Engineer: The surface this minibinder covers is the first helix and neighboring loops of an N-terminal E2 ubiquitin-conjugating enzyme.

The target sequence is: MAFDLVRKRLTKELKLLTENPTPGIRVVDDFSDMRKIRIDMEGASGTLYDGEQYQLLFKFSDQYPFDSPQVTFIGSNIPLHPHIYSNGHICLSILTDDWSPALSINAVCLSILSMLSSCKDKSRPPDNDWYVRTASSDPKKTRWWYHDDAV

The starting binder is: DDDEEDEEDEKIILAIWRESKRAKRLYRRFKRQGNLKRMIRVLRKAIRRFKKLAKKYKKENPSPDLREFLKWLYRRMRRKLRRLEEKLKQ

In silico complex, binder last:
Amino acid sequence: MAFDLVRKRLTKELKLLTENPTPGIRVVDDFSDMRKIRIDMEGASGTLYDGEQYQLLFKFSDQYPFDSPQVTFIGSNIPLHPHIYSNGHICLSILTDDWSPALSINAVCLSILSMLSSCKDKSRPPDNDWYVRTASSDPKKTRWWYHDDAV
Amino acid sequence: DDDEEDEEDEKIILAIWRESKRAKRLYRRFKRQGNLKRMIRVLRKAIRRFKKLAKKYKKENPSPDLREFLKWLYRRMRRKLRRLEEKLKQ
């Protein structure tokens, strides 16, 4: 059904990423649930994040690739960055308004690495405390408002 | 062969998505404003356009998986519209 198309697309993306690894990006999932994929990310050499290790969680809706994946940092080591909230939420336009079905897991990972690599000053977003206190942890409610549009 | 089918499906997906971008942006704007009536109007128009696009691209021989995905997406859009219309009546 609709999930079969999503699964087929994700299988192809993960195969390509495994066969042609991107430096600093490693898929760490056993693929028991294709809707949730964990990816290790290492900060690029010569950046403020050099040698730092992070983990991303990708969640895919049944509308992927019409909908962007939900992507958050998870675990105890969340990068200190002006566009990354302390709860792991990422302010990145390709995850919202600039998403395109032509993008991929790898493209998202590269965009996140580029965002980290361009950082000149490690800090939290100015509204971090307010955001974290008020942000819904309910991905269905937040995702529903964000992904209500017909595609 | 499977790779060729996947490539054709991806072209169809991207074409339909491109045609839907403006409606998606308008819907998000009205949702941010809390304007339920305009959200419904945009969604109705988007559903009609989506149906026409699905018919148009049927000629491009979409895979069975893509056909089922487009049907499912259409039904989902209609369910969302019904929920919004019920909310307006409340």
């Amino acid at each position: 059904m609709a999930f079969d198309l999503v699964r087929k697309r994700l299988t192809k993306e993960l195969k390509l990423l495994t066969e042609n690894p991107t430096p600093g990006i490693r898929v760490v999932d056993d693929f028991s649930d294709m809707r949730k994929i964990r990816i290790d990310m290492e900060g690029a050499s010569g950046t403020l994040y050099d040698g730092e290790q992070y983990q991303l969680l990708f969640k895919f809706s049944d509308q992927y690739p019409f909908d962007s994946p939900q992507v958050t940092f998870i675990g105890s080591n969340i990068p200190l960055h002006p566009h990354i909230y302390s709860n792991g939420h990422i302010c990145l336009s390709i995850l919202t308004d600039d998403w395109s079905p032509a993008l991929s897991i790898n493209a998202v990972c590269l965009s996140i690495l580029s965002m980290l690599s361009s950082c000149k000053d490690k800090s939290r977003p100015p509204d971090n405390d307010w955001y974290v206190r008020t942000a819904s942890s309910d991905p269905k409610k937040t995702r529903w408002w964000y992904h209500d549009d017909a595609v | 062969d499977d790779d060729e089918e996947d490539e054709e499906d991806e072209k169809i997906i991207l074409a339909i998505w491109r045609e839907s971008k403006r409606a998606k942006r308008l819907y998000r704007r009205f949702k941010r404003q809390g304007n339920l009536k305009r959200m419904i109007r945009v969604l109705r128009k988007a559903i009609r356009r989506f149906k026409k696009l699905a018919k148009k691209y049927k000629k491009e021989n979409p895979s069975p998986d893509l056909r089922e995905f487009l049907k499912w997406l259409y039904r989902r859009m209609r369910r969302k519209l019904r929920r919004l219309e019920e909310k307006l009546k409340q």

Analyst: Every structure and binding effect here is computed, not measured. Binder helices 1 and 3 gather around target Phe66, with Pro101 and Gln63 alongside. Each candidate is compared with the parent, the best design so far.

Engineer: In which direction do the binder replacements R25V and K87L push binding?

Analyst: Predicted binding stays about level, so neither is kept. Binder Arg25, in helix 1, only grazes target Asp97, so valine probably has little to lose. Position 87, in helix 3, makes no lasting contact either way.

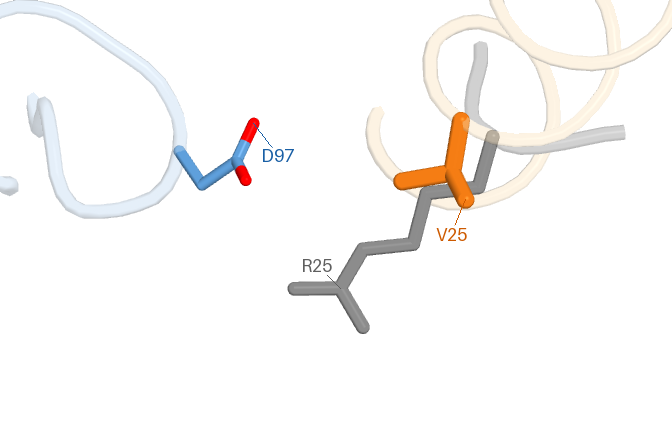
R25V beside target Asp97, with the old side chain gray, the new one orange and the target's residues blue. In every panel, a dashed line is a polar contact in that particular model; the text counts only contacts that most of the models share.

Engineer: Should I prioritize W17V, R25N and L73A?

Analyst: No, predicted binding falls. In the parent, Trp17 rests against target Phe66, Trp99, Ser100 and Pro101, while Leu73 meets target Gln63 and Phe66. Shrinking both plausibly strips away nonpolar packing, though the candidate cannot be placed reliably.

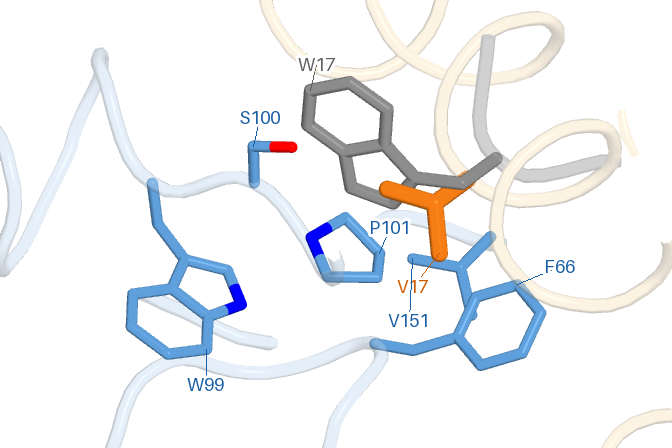
W17V overlaid on the parent's pose, with target Phe66, Trp99, Ser100 and Pro101.

Engineer: Explain briefly how W17H with R76V changes binding.

Analyst: The pair erodes predicted binding. Histidine offers a smaller, more polar ring than binder Trp17, and valine shortens Arg76, which lies against target Gln63. The resulting complex is uncertain, and neither replacement can be blamed alone.

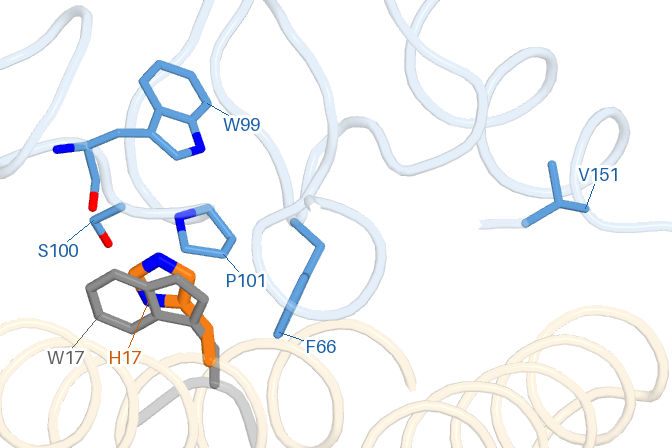
W17H with target Phe66, Trp99, Ser100 and Pro101.

Engineer: Does R25K impair binding?

Analyst: No, modelled binding is essentially intact, and the parent stays. Lysine keeps the charge but loses the faint touch on target Asp97, while binder Leu14 gains packing against target Ala102. That touch again looks dispensable.

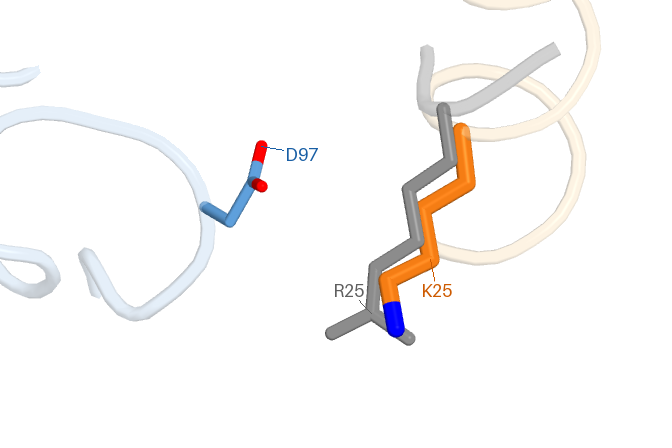
R25K with target Asp97.

Engineer: Which way do K31N, D65K and R76K push binding?

Analyst: Downward, in the prediction. Binder Asp65 sits near target Asp4, so lysine might have relieved a repulsion. Binder Lys31 has no stable partner, and Arg76 leans on target Gln63. Without a dependable new structure, these contacts don't explain the loss.

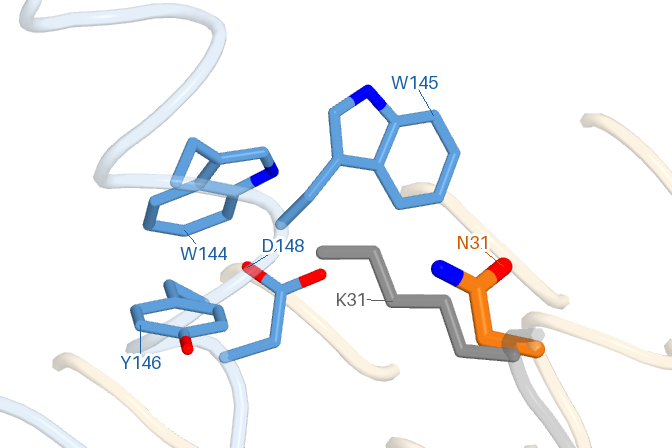
K31N overlaid on the parent's pose, with target Trp144, Trp145, Tyr146 and Asp148.

Engineer: Is a candidate with I13G, L66R and K80A worth prioritizing?

Analyst: No, expected binding drops, and its placement is unresolved. Binder Ile13 covers target Phe66 and Pro101; glycine removes that side chain and tends to loosen helices. Arginine adds charge where binder Leu66 brushes target Leu5. Either could hurt, whereas binder Lys80 has no steady contact to lose.

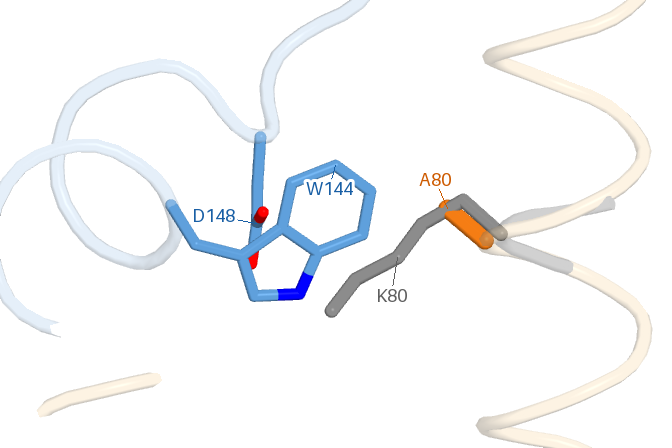
K80A overlaid on the parent's pose, with target Trp144 and Asp148.

Engineer: How do D6E and S20N change binding?

Analyst: They leave predicted binding much as is, and aren't kept. Binder Asp6 forms a salt bridge with target Lys8, whereas glutamate only skims Lys8 and Lys12. Binder Asn20 gains a light touch on target Trp144 and Trp145. Retaining the negative charge may be enough here.

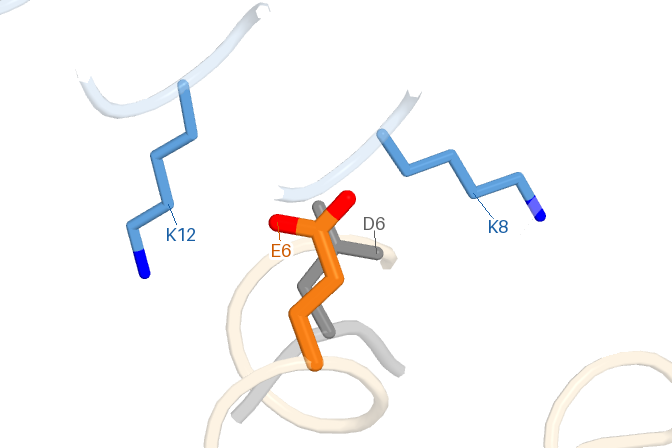
D6E with target Lys8 and Lys12.

Engineer: Do D6R and S20F impair binding?

Analyst: Yes, computed binding is impaired, with no trustworthy arrangement of the complex. Arginine puts a positive charge where binder Asp6 pairs with target Lys8, and phenylalanine adds bulk at the previously unengaged binder Ser20. Repulsion or crowding could be responsible.

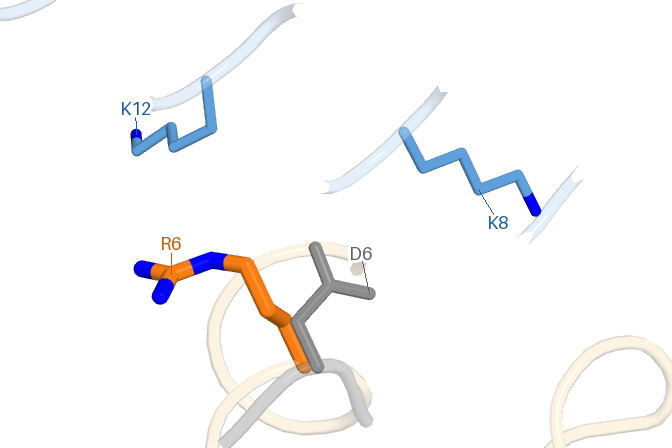
D6R with target Lys8 and Lys12.

Engineer: Where do Y27W, F50M and F69L send binding?

Analyst: Downward, as modelled. Binder Phe69, in helix 3, nestles among target Ala2, Leu5, Gln63 and Phe66, a space leucine may fill poorly. Binder Tyr27 and Phe50 lack firm target contacts, but replacing them could disturb the fold. The new geometry is uncertain.

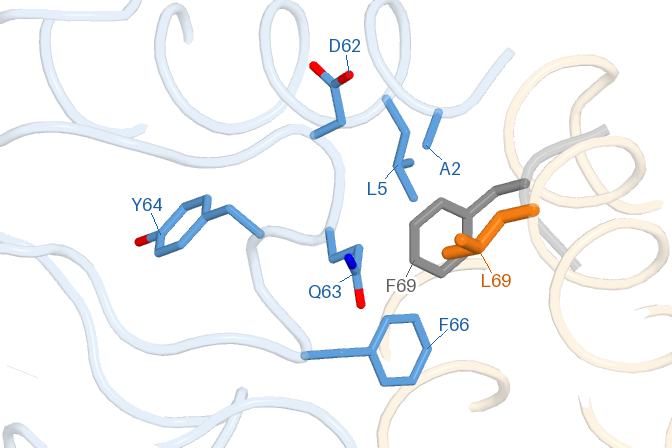
F69L with target Ala2, Leu5, Gln63 and Phe66.

Engineer: Should I prioritize L14F?

Analyst: There's no particular reason; predicted binding hardly changes, so Leu14 stays. This helix 1 leucine sits against target Pro101, and phenylalanine also reaches Ala102. The extra coverage apparently adds little.

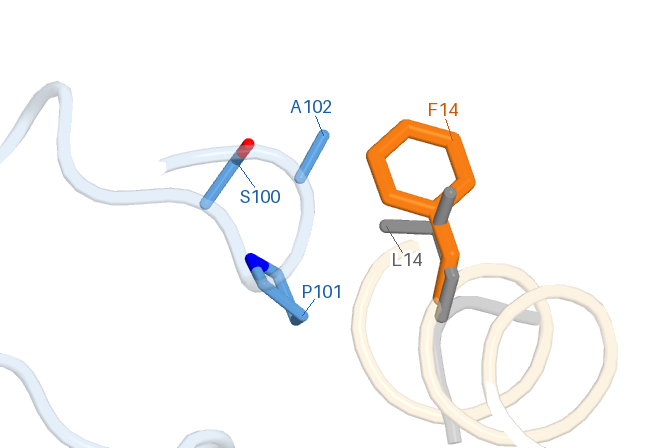
L14F with target Ser100, Pro101 and Ala102.

Engineer: What do Q33E and L73Y do to binding?

Analyst: They boost predicted binding, and this candidate becomes the parent. Binder Tyr73 retains leucine's contacts with target Gln63 and Phe66, and a ring with a polar tip may suit that mixed surface. Elsewhere, binder Lys24 gains a salt bridge to target Asp67, and binder Arg76 a hydrogen bond to target Gln63. Position 33 has no lasting contact before or after, but its contribution can't be separated out.

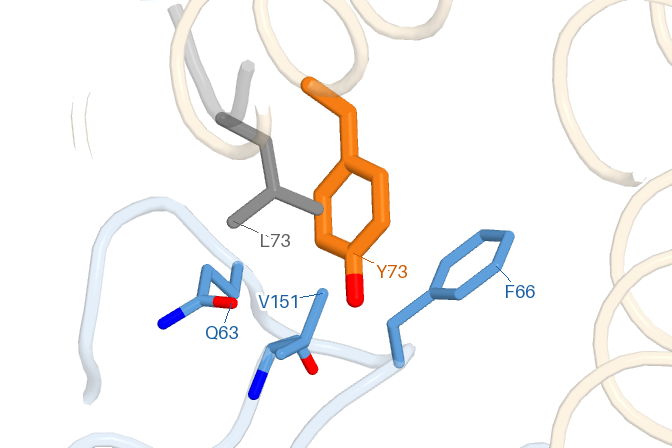
L73Y with target Gln63, Phe66 and Val151.

Engineer: Do D9E and F69Y impair binding?

Analyst: Yes, predicted binding is severely impaired. Binder Asp9 just brushes target Leu5, while Phe69 fits against target Leu5, Gln63 and Phe66. Both side chains grow, so crowding is conceivable, but there is no reliable structure to show which matters.

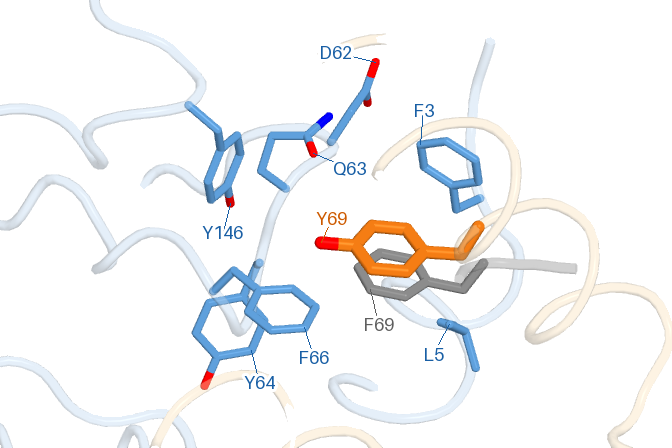
F69Y with target Leu5, Gln63, Tyr64 and Phe66.

Engineer: In which direction does Y27F push binding?

Analyst: Nowhere much, by prediction, so the parent stands. Removing the hydroxyl from binder Tyr27 comes with losing its packing against target Val151, suggesting that this contact at the chain's end matters little.

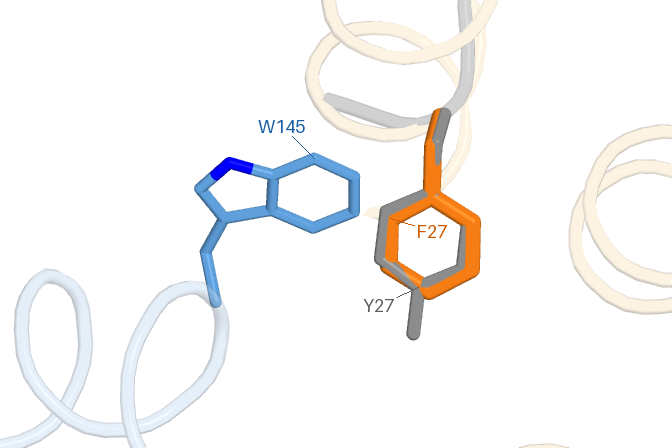
Y27F with target Trp145, the parent overlaid on the new pose.

Engineer: Should L14D with F69L be a priority?

Analyst: No, expected binding falls steeply, and no convincing placement emerges. Aspartate brings charge where binder Leu14 lightly meets target Ser100, Pro101 and Ala102. Leucine again removes the ring facing target Leu5, Gln63 and Phe66. Both candidates containing F69L fare worse, though neither isolates it.

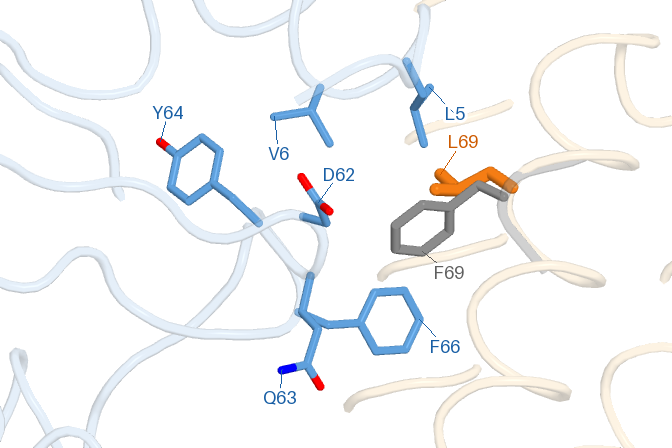
F69L overlaid on the parent's pose, with target Leu5, Gln63 and Phe66.

Engineer: Explain how F69Y alone changes binding.

Analyst: It boosts computed binding and is carried forward. Binder Tyr69 keeps the ring against target Leu5 and Phe66 and adds hydrogen bonds to the backbone of target Gln63 and Tyr64, probably anchoring it through the hydroxyl. Target Lys8 trades its salt bridges with binder Glu5 and Asp6 for one with Asp65. The earlier steep loss from the same parent therefore points to D9E, alone or in combination with tyrosine.

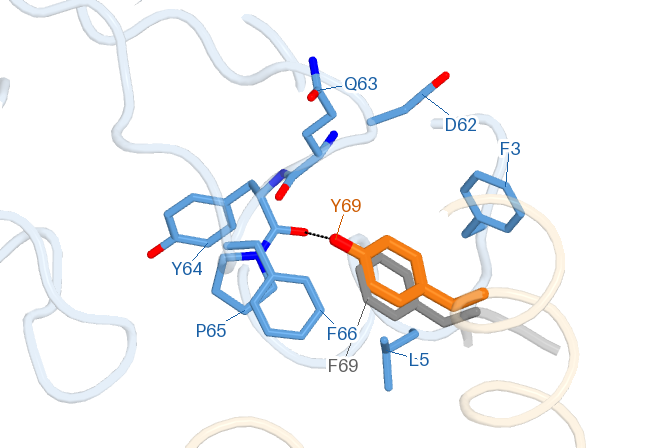
F69Y with target Leu5, Gln63, Tyr64 and Phe66.

Engineer: Do W72N, R76V and K80R impair binding?

Analyst: No, they improve predicted binding, and all are kept. In helix 3, Trp72 covers target Phe3, Asp62 and Gln63, whereas asparagine meets Ala2. Binder Val76 gives up arginine's hydrogen bond but lies against target Gln63 and Trp145. Binder Arg80 exchanges lysine's hydrogen bond to the target Val151 backbone for packing against Trp145.

Valine's nonpolar branches and arginine's flat, charged end both suit an aromatic ring, which may explain the gain, though no replacement is isolated. Binder Asp6 also regains its bridge to target Lys8 and meets Lys12, while binder Tyr69 adds packing against target Tyr64.

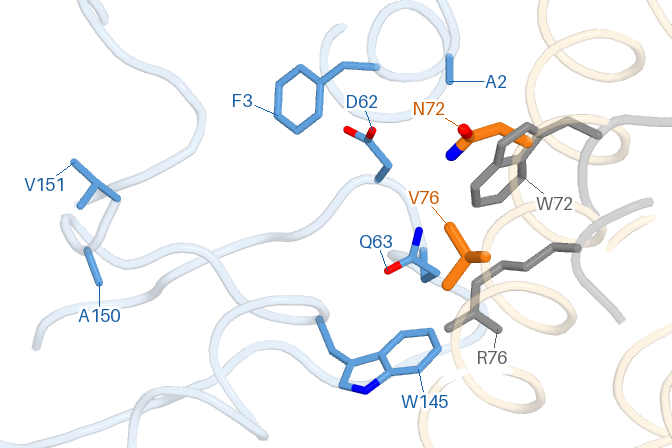
W72N and R76V with target Ala2, Phe3, Asp62, Gln63 and Trp145.

Engineer: Which design is best overall?

Analyst: That one, carrying Q33E, F69Y, W72N, L73Y, R76V and K80R. Its predicted binding is far better than the starting binder's, and its interface is modelled with confidence.

Its sequence is: DDDEEDEEDEKIILAIWRESKRAKRLYRRFKREGNLKRMIRVLRKAIRRFKKLAKKYKKENPSPDLREYLKNYYRVMRRRLRRLEEKLKQ

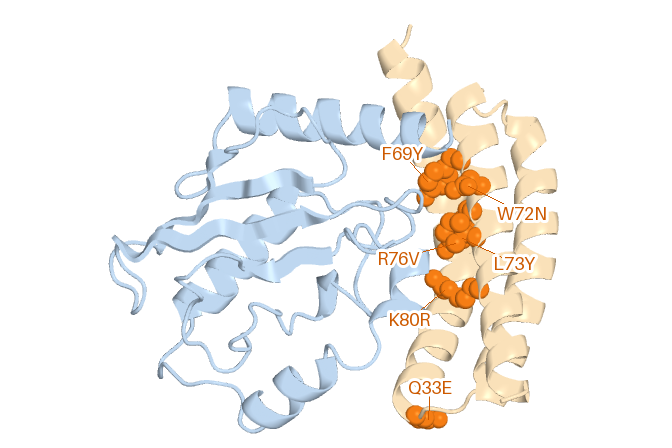
The whole final complex, with the target pale blue, the binder pale orange and side chains that differ from the start as orange spheres.

Engineer: What does this target want from a binder?

Analyst: The predictions favor nonpolar cover over target Phe66 and Pro101, supplied by binder Ile13 and Trp17. In helix 3 they favor Tyr69, which combines ring packing with backbone hydrogen bonds and is the only gain traced to a single replacement. With less individual certainty, they favor binder Tyr73 against target Gln63 and Phe66, and binder Val76 and Arg80 against target Trp145.

Around that core, the modelled charges are mostly complementary: binder Asp3, Glu5 and Asp6 face target Lys8 and Lys12, while binder Lys24, Arg28 and Arg32 face target Asp67 and Asp97. The predictions discourage shrinking binder positions 13, 17, 69 or 73, a positive charge at 6, a negative one at 14, and Glu9 alongside Tyr69, although each warning comes from a candidate with several replacements.